Interviewer: A methionine touched by two different binder loops marks this site. The target is a putative host cell surface-exposed lipoprotein with an Ltp-like HTH region, from Kocuria, possibly just one domain of it. The binder is a nanobody, numbered sequentially rather than by an antibody scheme.

Target: MVANGANSNHDSNSGGNSQSSSSDGSGKSDDTPADYKAALKKGQSYAQTMNMSKQGIYNQLTSSVEQFTPEAAQYAIDHIDANWNENALKKAKDYQSQQNMSPEAVRTQLTSEIEGFTPEEADYAIQHLNG

Starting nanobody: QVQLQESGGGLVQAGGSLRLSCVASGRTLSKDQRVWFRQAPGKERKFVAAIVLGFTNYAESVKGRFTISRDNAKNTVHLQMNSLKPEDTAVYYCHSRDFRFLLEYWGKGTQVTVSS

Computed backbone of the complex, before any changes:
């Protein structure tokens, strides 16, 4: 088992072979469990192609459809390379233009449990809407 | 309005096979998450298989026996069910999720009954 702490839902195929080295010659060594890497790869795709929020991606990764552990999903959202404010803005533009929503309705939708953007990300999106 | 319609259910003996289909209308669902769920009598609805952007996932209880596939030209997803067991008896539901607006759609279900 490579991961710290107990996790009854965690796949332990990454066992105790957790040789993590920060020394010079092995600086590129990667002890990250395979399921963590898979979660990150899928999460990155969701962020880039679907403009999802950090919380929305976590919820998708831990859903019955994806079945990642909370730990793998947390790792993914902590390592995704994305501009979350920009994702909120892209979603806001879609809601405004395709669903004919007012800016305030868009703000409410962005911060809903379904979309999961933070109030700060929604504020950024509303401030940058064209109109 | 997106509508989903399942077909291909029926009665089959244990060890047999069935192929379910779920055809969609209203718009192209090629980028949607497409999922099969099932619900046995008196039980909660449970995940069976999913396909999203070319990734597939399966419930542990069906791995190696069931295969999900997508035919985008026909706006259809399939579930090939082999080596069927009485425990697979359920109503099978097709489900789709639109990531752009996070809308969800459900079919009405198709009965699969596996006799021993």
């Amino acid at each position: 088992m490579v991961a710290n702490g107990a996790n009854s839902n965690h796949d332990s195929n990454s066992g105790g072979n957790s040789q993590s080295s920060s020394s010079d010659g092995s600086g590129k060594s990667d002890d990250t469990p395979a399921d963590y890497k898979a979660a990150l790869k899928k999460g990155q795709s969701y962020a880039q192609t679907m403009n999802m929020s950090k919380q929305g991606i976590y919820n998708q990764l831990t859903s019955s459809v994806e079945q990642f552990t909370p730990e793998a999903a947390q790792y993914a959202i902590d390592h995704i390379d994305a501009n979350w404010n920009e994702n909120a803005l892209k979603k806001a533009k879609d809601y405004q233009s395709q669903q004919n929503m007012s800016p305030e309705a868009v703000r409410t939708q962005l911060t809903s449990e379904i979309e999961g953007f933070t109030p700060e990300e929604a504020d950024y999106a509303i401030q940058h809407l064209n109109g | 309005q997106v509508q989903l319609q399942e077909s291909g259910g029926g009665l089959v003996q244990a060890g047999g096979s069935l192929r379910l289909s779920c055809v969609a209308s209203g718009r192209t669902l090629s980028k949607d998450q497409r999922v099969w769920f099932r619900q046995a009598p008196g039980k909660e609805r449970k995940f069976v298989a999913a396909i999203v952007l070319g990734f597939t996932n399966y419930a542990e209880s069906v791995k190696g026996r069931f295969t999900i596939s997508r035919d985008n030209a026909k706006n259809t997803v399939h579930l090939q069910m082999n080596s069927l067991k009485p425990e697979d008896t359920a109503v099978y539901y097709c489900h789709s999720r639109d990531f752009r607006f996070l809308l969800e759609y459900w079919g009405k279900g198709t009965q699969v009954t596996v006799s021993s």

How should we read the results?

Designer: Every structure and binding verdict here comes from computation, not experiment. Each step is compared with the template, the best design so far. Substitutions are always in the binder, and their contact partners belong to the target.

Interviewer: We begin with V35->P, F55->R, N57->Y and Y58->G. V35 rests on the target's V65 and F55 on K42, while N57 hydrogen-bonds to E66 and the V65 backbone. Y58 has no stable contact. What happens?

Designer: Predicted binding is greatly reduced, and the variant cannot be placed reliably. Proline and glycine may destabilize the nanobody's strands, but no single substitution can be blamed.

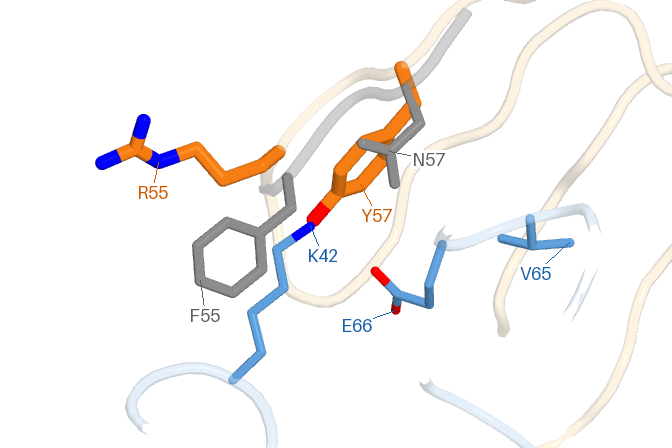
N57->Y and F55->R, laid onto the earlier pose near target K42, V65 and E66, with old side chains gray, new ones orange and target residues blue. These views use one predicted model apiece and draw its polar contacts as dashes; some don't hold up in repeat predictions, and the text doesn't count them.

Interviewer: What about R97->S with F101->R? R97 hydrogen-bonds to Q60, and F101 lies against D94, Y95, Q98 and Q99.

Designer: That pair is far inferior by the score. No dependable pose emerges, perhaps because a hydrogen bond and a broad aromatic contact go together.

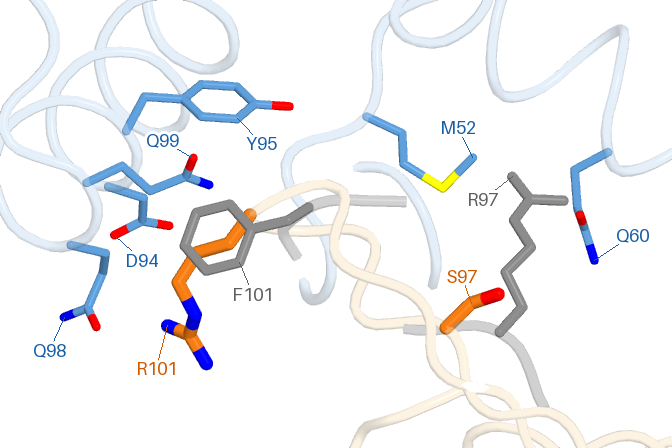
F101->R and R97->S near target Q60, D94, Y95, Q98 and Q99.

Interviewer: And R97->K with R100->K? R97 bonds to Q60, while R100 touches D94 and hydrogen-bonds through its backbone to K91.

Designer: Predicted binding is improved, and both lysines enter the template. The old contacts persist, and K100 adds a hydrogen bond to Q98. Lysine may fit more easily while keeping the positive charge, though either substitution could be responsible.

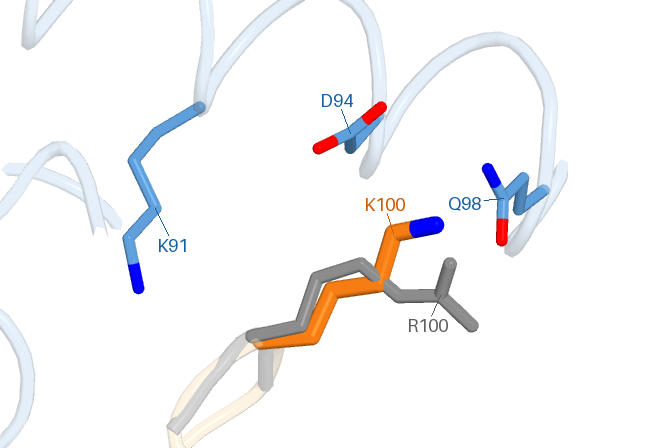
R100->K near target K91, D94 and Q98.

Interviewer: Next is K100->Y, replacing the lysine that meets K91, D94 and Q98.

Designer: It is inferior by the score. Tyrosine retains only the backbone bond to K91. A flexible, positive side chain probably suits the acidic D94 and polar Q98 better than a ring.

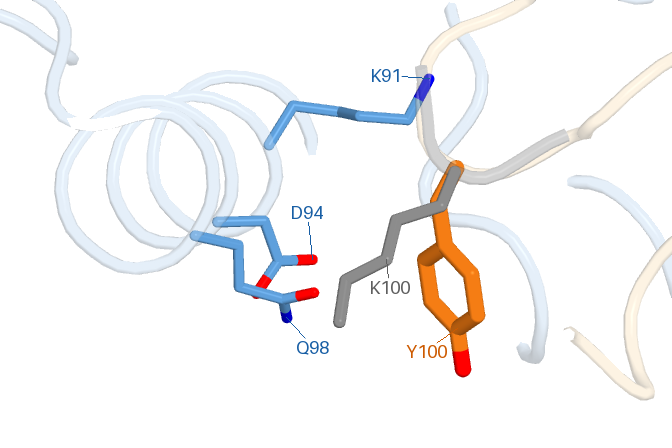
K100->Y near target K91, D94 and Q98.

Interviewer: In CDR2 come A50->G, L53->Q, F55->L and N57->G. A50 grazes V65, L53 rests on the target's M50, F55 meets K42, and N57 bonds to the backbone at V65 and E66.

Designer: Predicted binding is reduced. Q53 gains a hydrogen bond to T49, but L55 only brushes K42 and neither glycine holds a contact. The losses seem to outweigh the new bond.

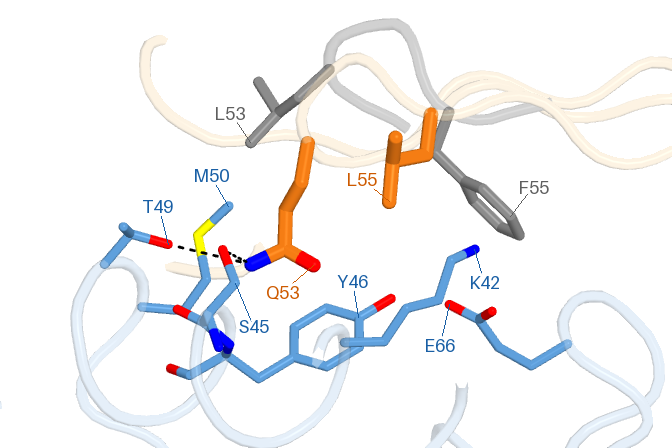
L53->Q and F55->L near target K42, T49 and M50.

Interviewer: How do V52->A, F55->L, F99->L and K100->Q fare? V52 skims Y46, F55 meets K42, and K100 reaches K91, D94 and Q98. F99 nestles among the target's Y46, M50, M52 and Q60, its backbone bonded to K91.

Designer: They are far inferior by the score. L99 keeps only M50, A52 loses contact, and L55 hardly reaches K42, although Q100 bonds to K91 and D94. Thinner hydrophobic packing is a plausible cause.

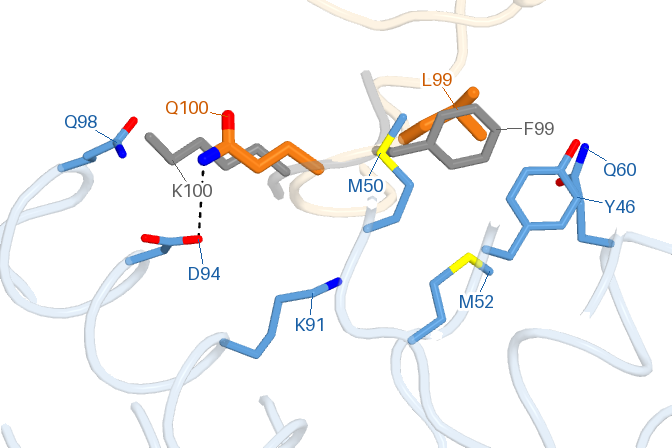
K100->Q and F99->L near target Y46, M50, M52, Q60, K91 and D94.

Interviewer: Take Q33->Y with F101->L. Q33, in CDR1, bonds to Q60 and touches V65, and F101 covers D94, Y95, Q98 and Q99.

Designer: Here predicted binding is reduced. Y33 merely grazes its partners, and L101 misses Q99. The binder's D32 gains M50, but K31 and L53 lose it, and K100 leaves D94. Either the bulkier tyrosine or the smaller leucine could spoil the fit.

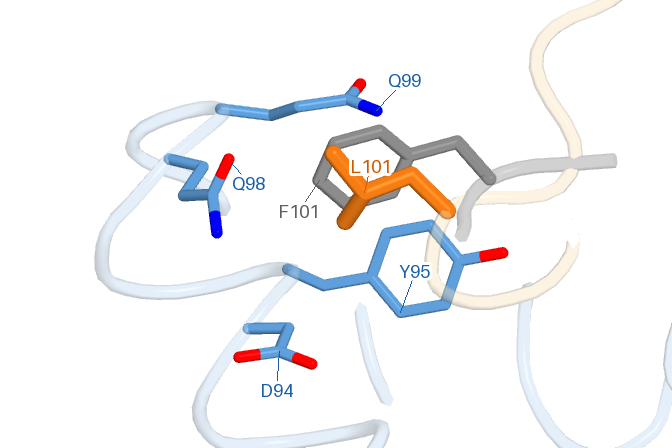
F101->L near target D94, Y95, Q98 and Q99.

Interviewer: What of V35->L and K100->M? The valine touches V65, and the lysine K91, D94 and Q98.

Designer: Predicted binding is sharply reduced, with no trustworthy pose to inspect. Leucine might crowd its surroundings, and methionine lacks lysine's charge.

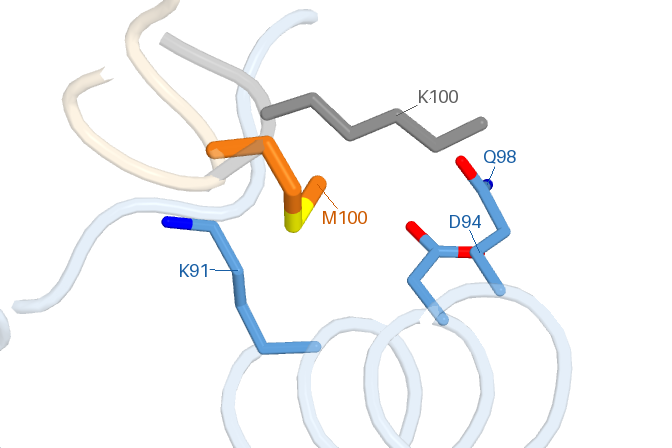
K100->M near target K91, D94 and Q98.

Interviewer: Then K31->I with K100->F. K31 leans on M50, and K100 has those same partners.

Designer: By the score, this is much inferior. I31 still meets M50, but F100 loses the hydrogen bonds and only skims K91, D94, Y95 and E115. That suggests trouble at position 100, as with tyrosine, without clearing I31.

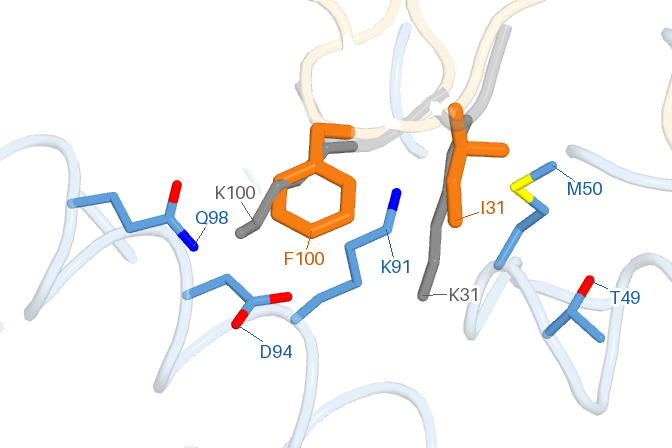
K100->F and K31->I near target M50, K91, D94 and Q98.

Interviewer: V52->L changes the CDR2 valine that just brushes Y46. What follows?

Designer: Predicted binding is improved, so L52 joins the template. It sits against Y46 and M50, probably because its extra carbon extends its reach to that hydrophobic surface. The binder's K31 moves from M50 to T49, L53 gains T49 and F55 gains S45, while Q33 and V35 lose their packing against V65.

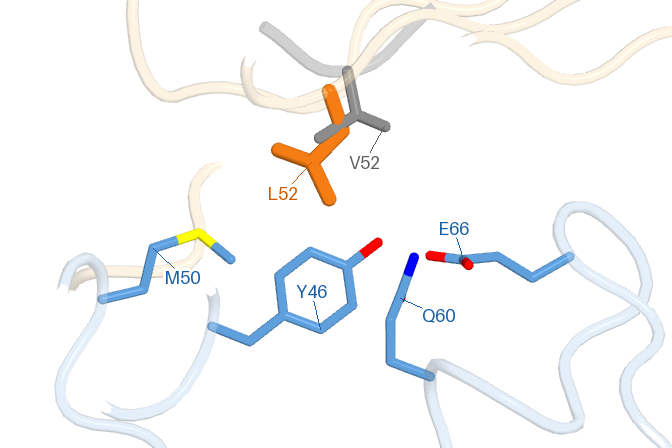
V52->L near target Y46, M50, Q60 and E66.

Interviewer: And G54->D, at a CDR2 glycine with no lasting target contact?

Designer: Predicted binding is essentially unchanged, so the template keeps glycine. Aspartate finds no steady partner either. K31 and L53 lose T49, apparently at little cost.

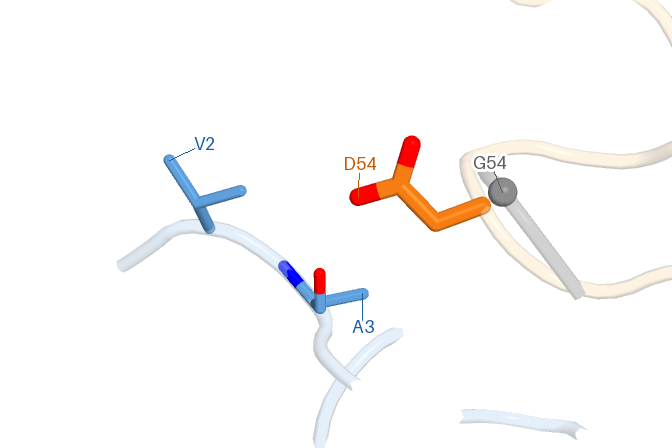
G54->D with target V2 and A3.

Interviewer: Now F99->Y and F101->P. In this template F99 contacts M50, M52, Q60 and, through its backbone, K91. F101 still covers D94, Y95, Q98 and Q99.

Designer: The result is far inferior by the score, and the pose moves. Y99 keeps M50 and M52 and bonds to Q60, but P101 touches only Y95 and Q99. Both Y99 and K100 lack the backbone bond to K91. The added hydroxyl or proline's rigidity may displace CDR3.

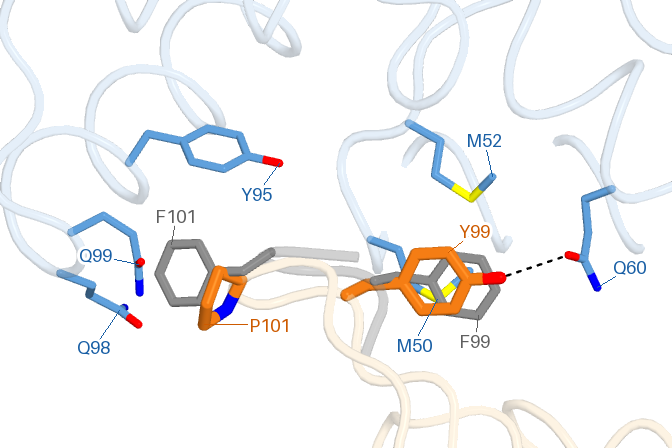
F99->Y and F101->P near target M50, M52, Q60, Y95 and Q99, with the old binder laid onto the new pose.

Interviewer: Consider K31->N, L52->R, G54->D and L102->F. K31 touches T49, L52 meets Y46 and M50, G54 has no partner, and L102 lies on I114 and E115.

Designer: This step is superior by the score, and all four carry forward. R52 keeps Y46 and hydrogen-bonds to S45 and T49, F102 adds the target's M52, N31 meets M50, and D54 stays free. Elsewhere Q33 regains V65, N57 bonds to its backbone and F47 gains Q67, while L53 and F55 leave Y46 and L53 leaves M50. Arginine's long stem and polar tip may suit this mixed surface, but its contribution isn't isolated.

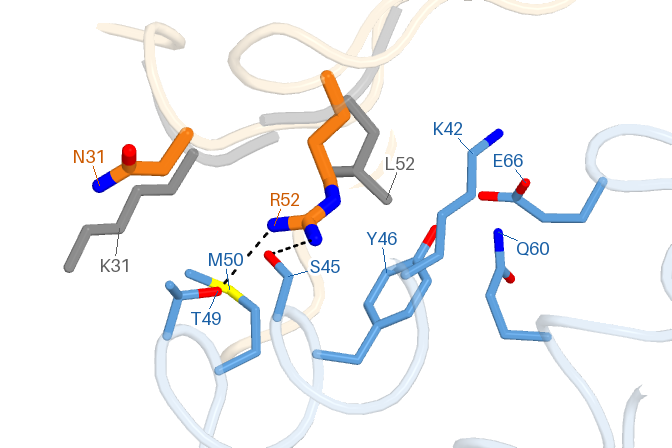
L52->R and K31->N near target S45, Y46, T49 and M50.

Interviewer: What does F99->G do? The ring sits among Y46, M50, M52 and Q60, with the backbone bonded to K91.

Designer: Predicted binding is greatly reduced. Glycine scarcely reaches M50 and K91, and the binder repositions: R52 trades S45 for Q60, L53 gains S45 and Y46, Q33 loses V65 and F47 loses Q67. The ring likely anchors the pose.

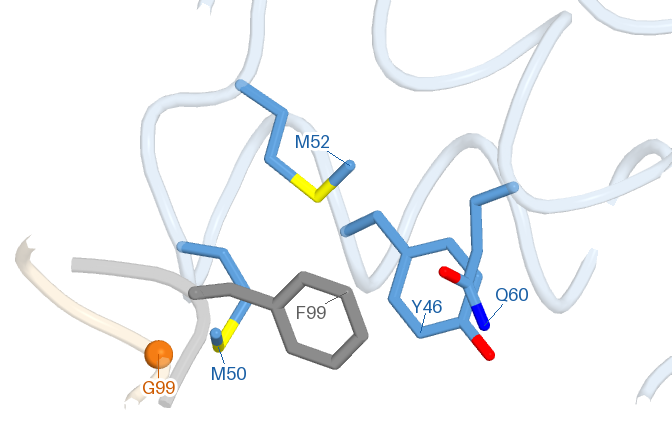
F99->G near target Y46, M50, M52 and Q60.

Interviewer: And Q33->N, K100->F, F101->Y and F102->Y? Q33 meets Q60 and V65, K100 meets K91 and D94, F101 lies along the helix from D94 to Q99, and F102 touches M52, I114 and E115.

Designer: Together they are far inferior by the score. Without a reliable pose, contacts cannot explain why.

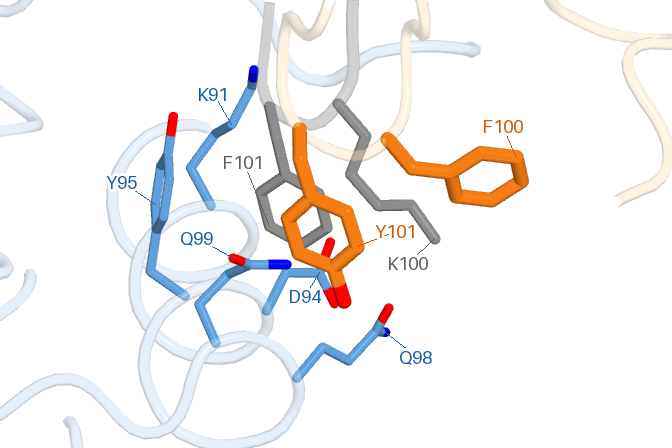
K100->F and F101->Y, laid onto the earlier pose near target K91, D94, Y95, Q98 and Q99.

Interviewer: Which design comes out best?

Designer: The one carrying K31->N, V52->R, G54->D, R97->K, R100->K and L102->F. Its predicted binding is greatly improved over the start, and its interface is modelled with confidence.

Final nanobody: QVQLQESGGGLVQAGGSLRLSCVASGRTLSNDQRVWFRQAPGKERKFVAAIRLDFTNYAESVKGRFTISRDNAKNTVHLQMNSLKPEDTAVYYCHSKDFKFFLEYWGKGTQVTVSS

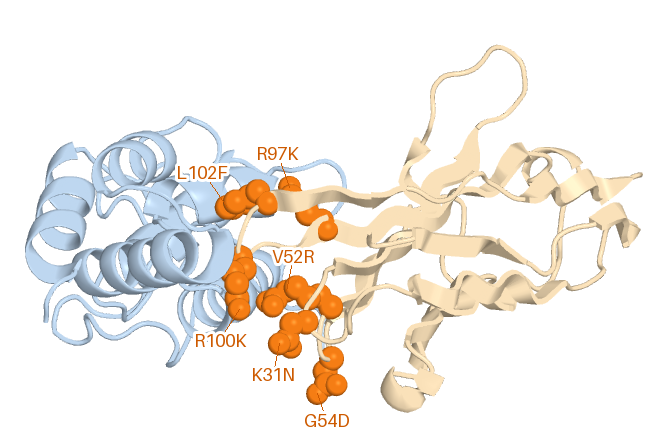
The final complex, with the target pale blue, the binder pale orange and side chains that differ from the start as orange spheres.

Interviewer: So what does this target want?

Designer: The predictions favor phenylalanine at binder position 99, against the target's Y46, M50, M52 and Q60, with the CDR3 backbone bonded to K91. They favor lysine at 100 beside D94, and a side chain at 52 long enough to pack against Y46, such as leucine or arginine.

With less certainty, since these changed only in groups, they favor F101 along the Y95 helix, a hydrophobic residue at 102, F55 against K42, a compact V35, and polar Q33 and N57 for hydrogen bonds. Position 54 tolerates glycine or aspartate. They argue against shrinking F99, putting a ring at 100, or, more tentatively, introducing proline at the interface.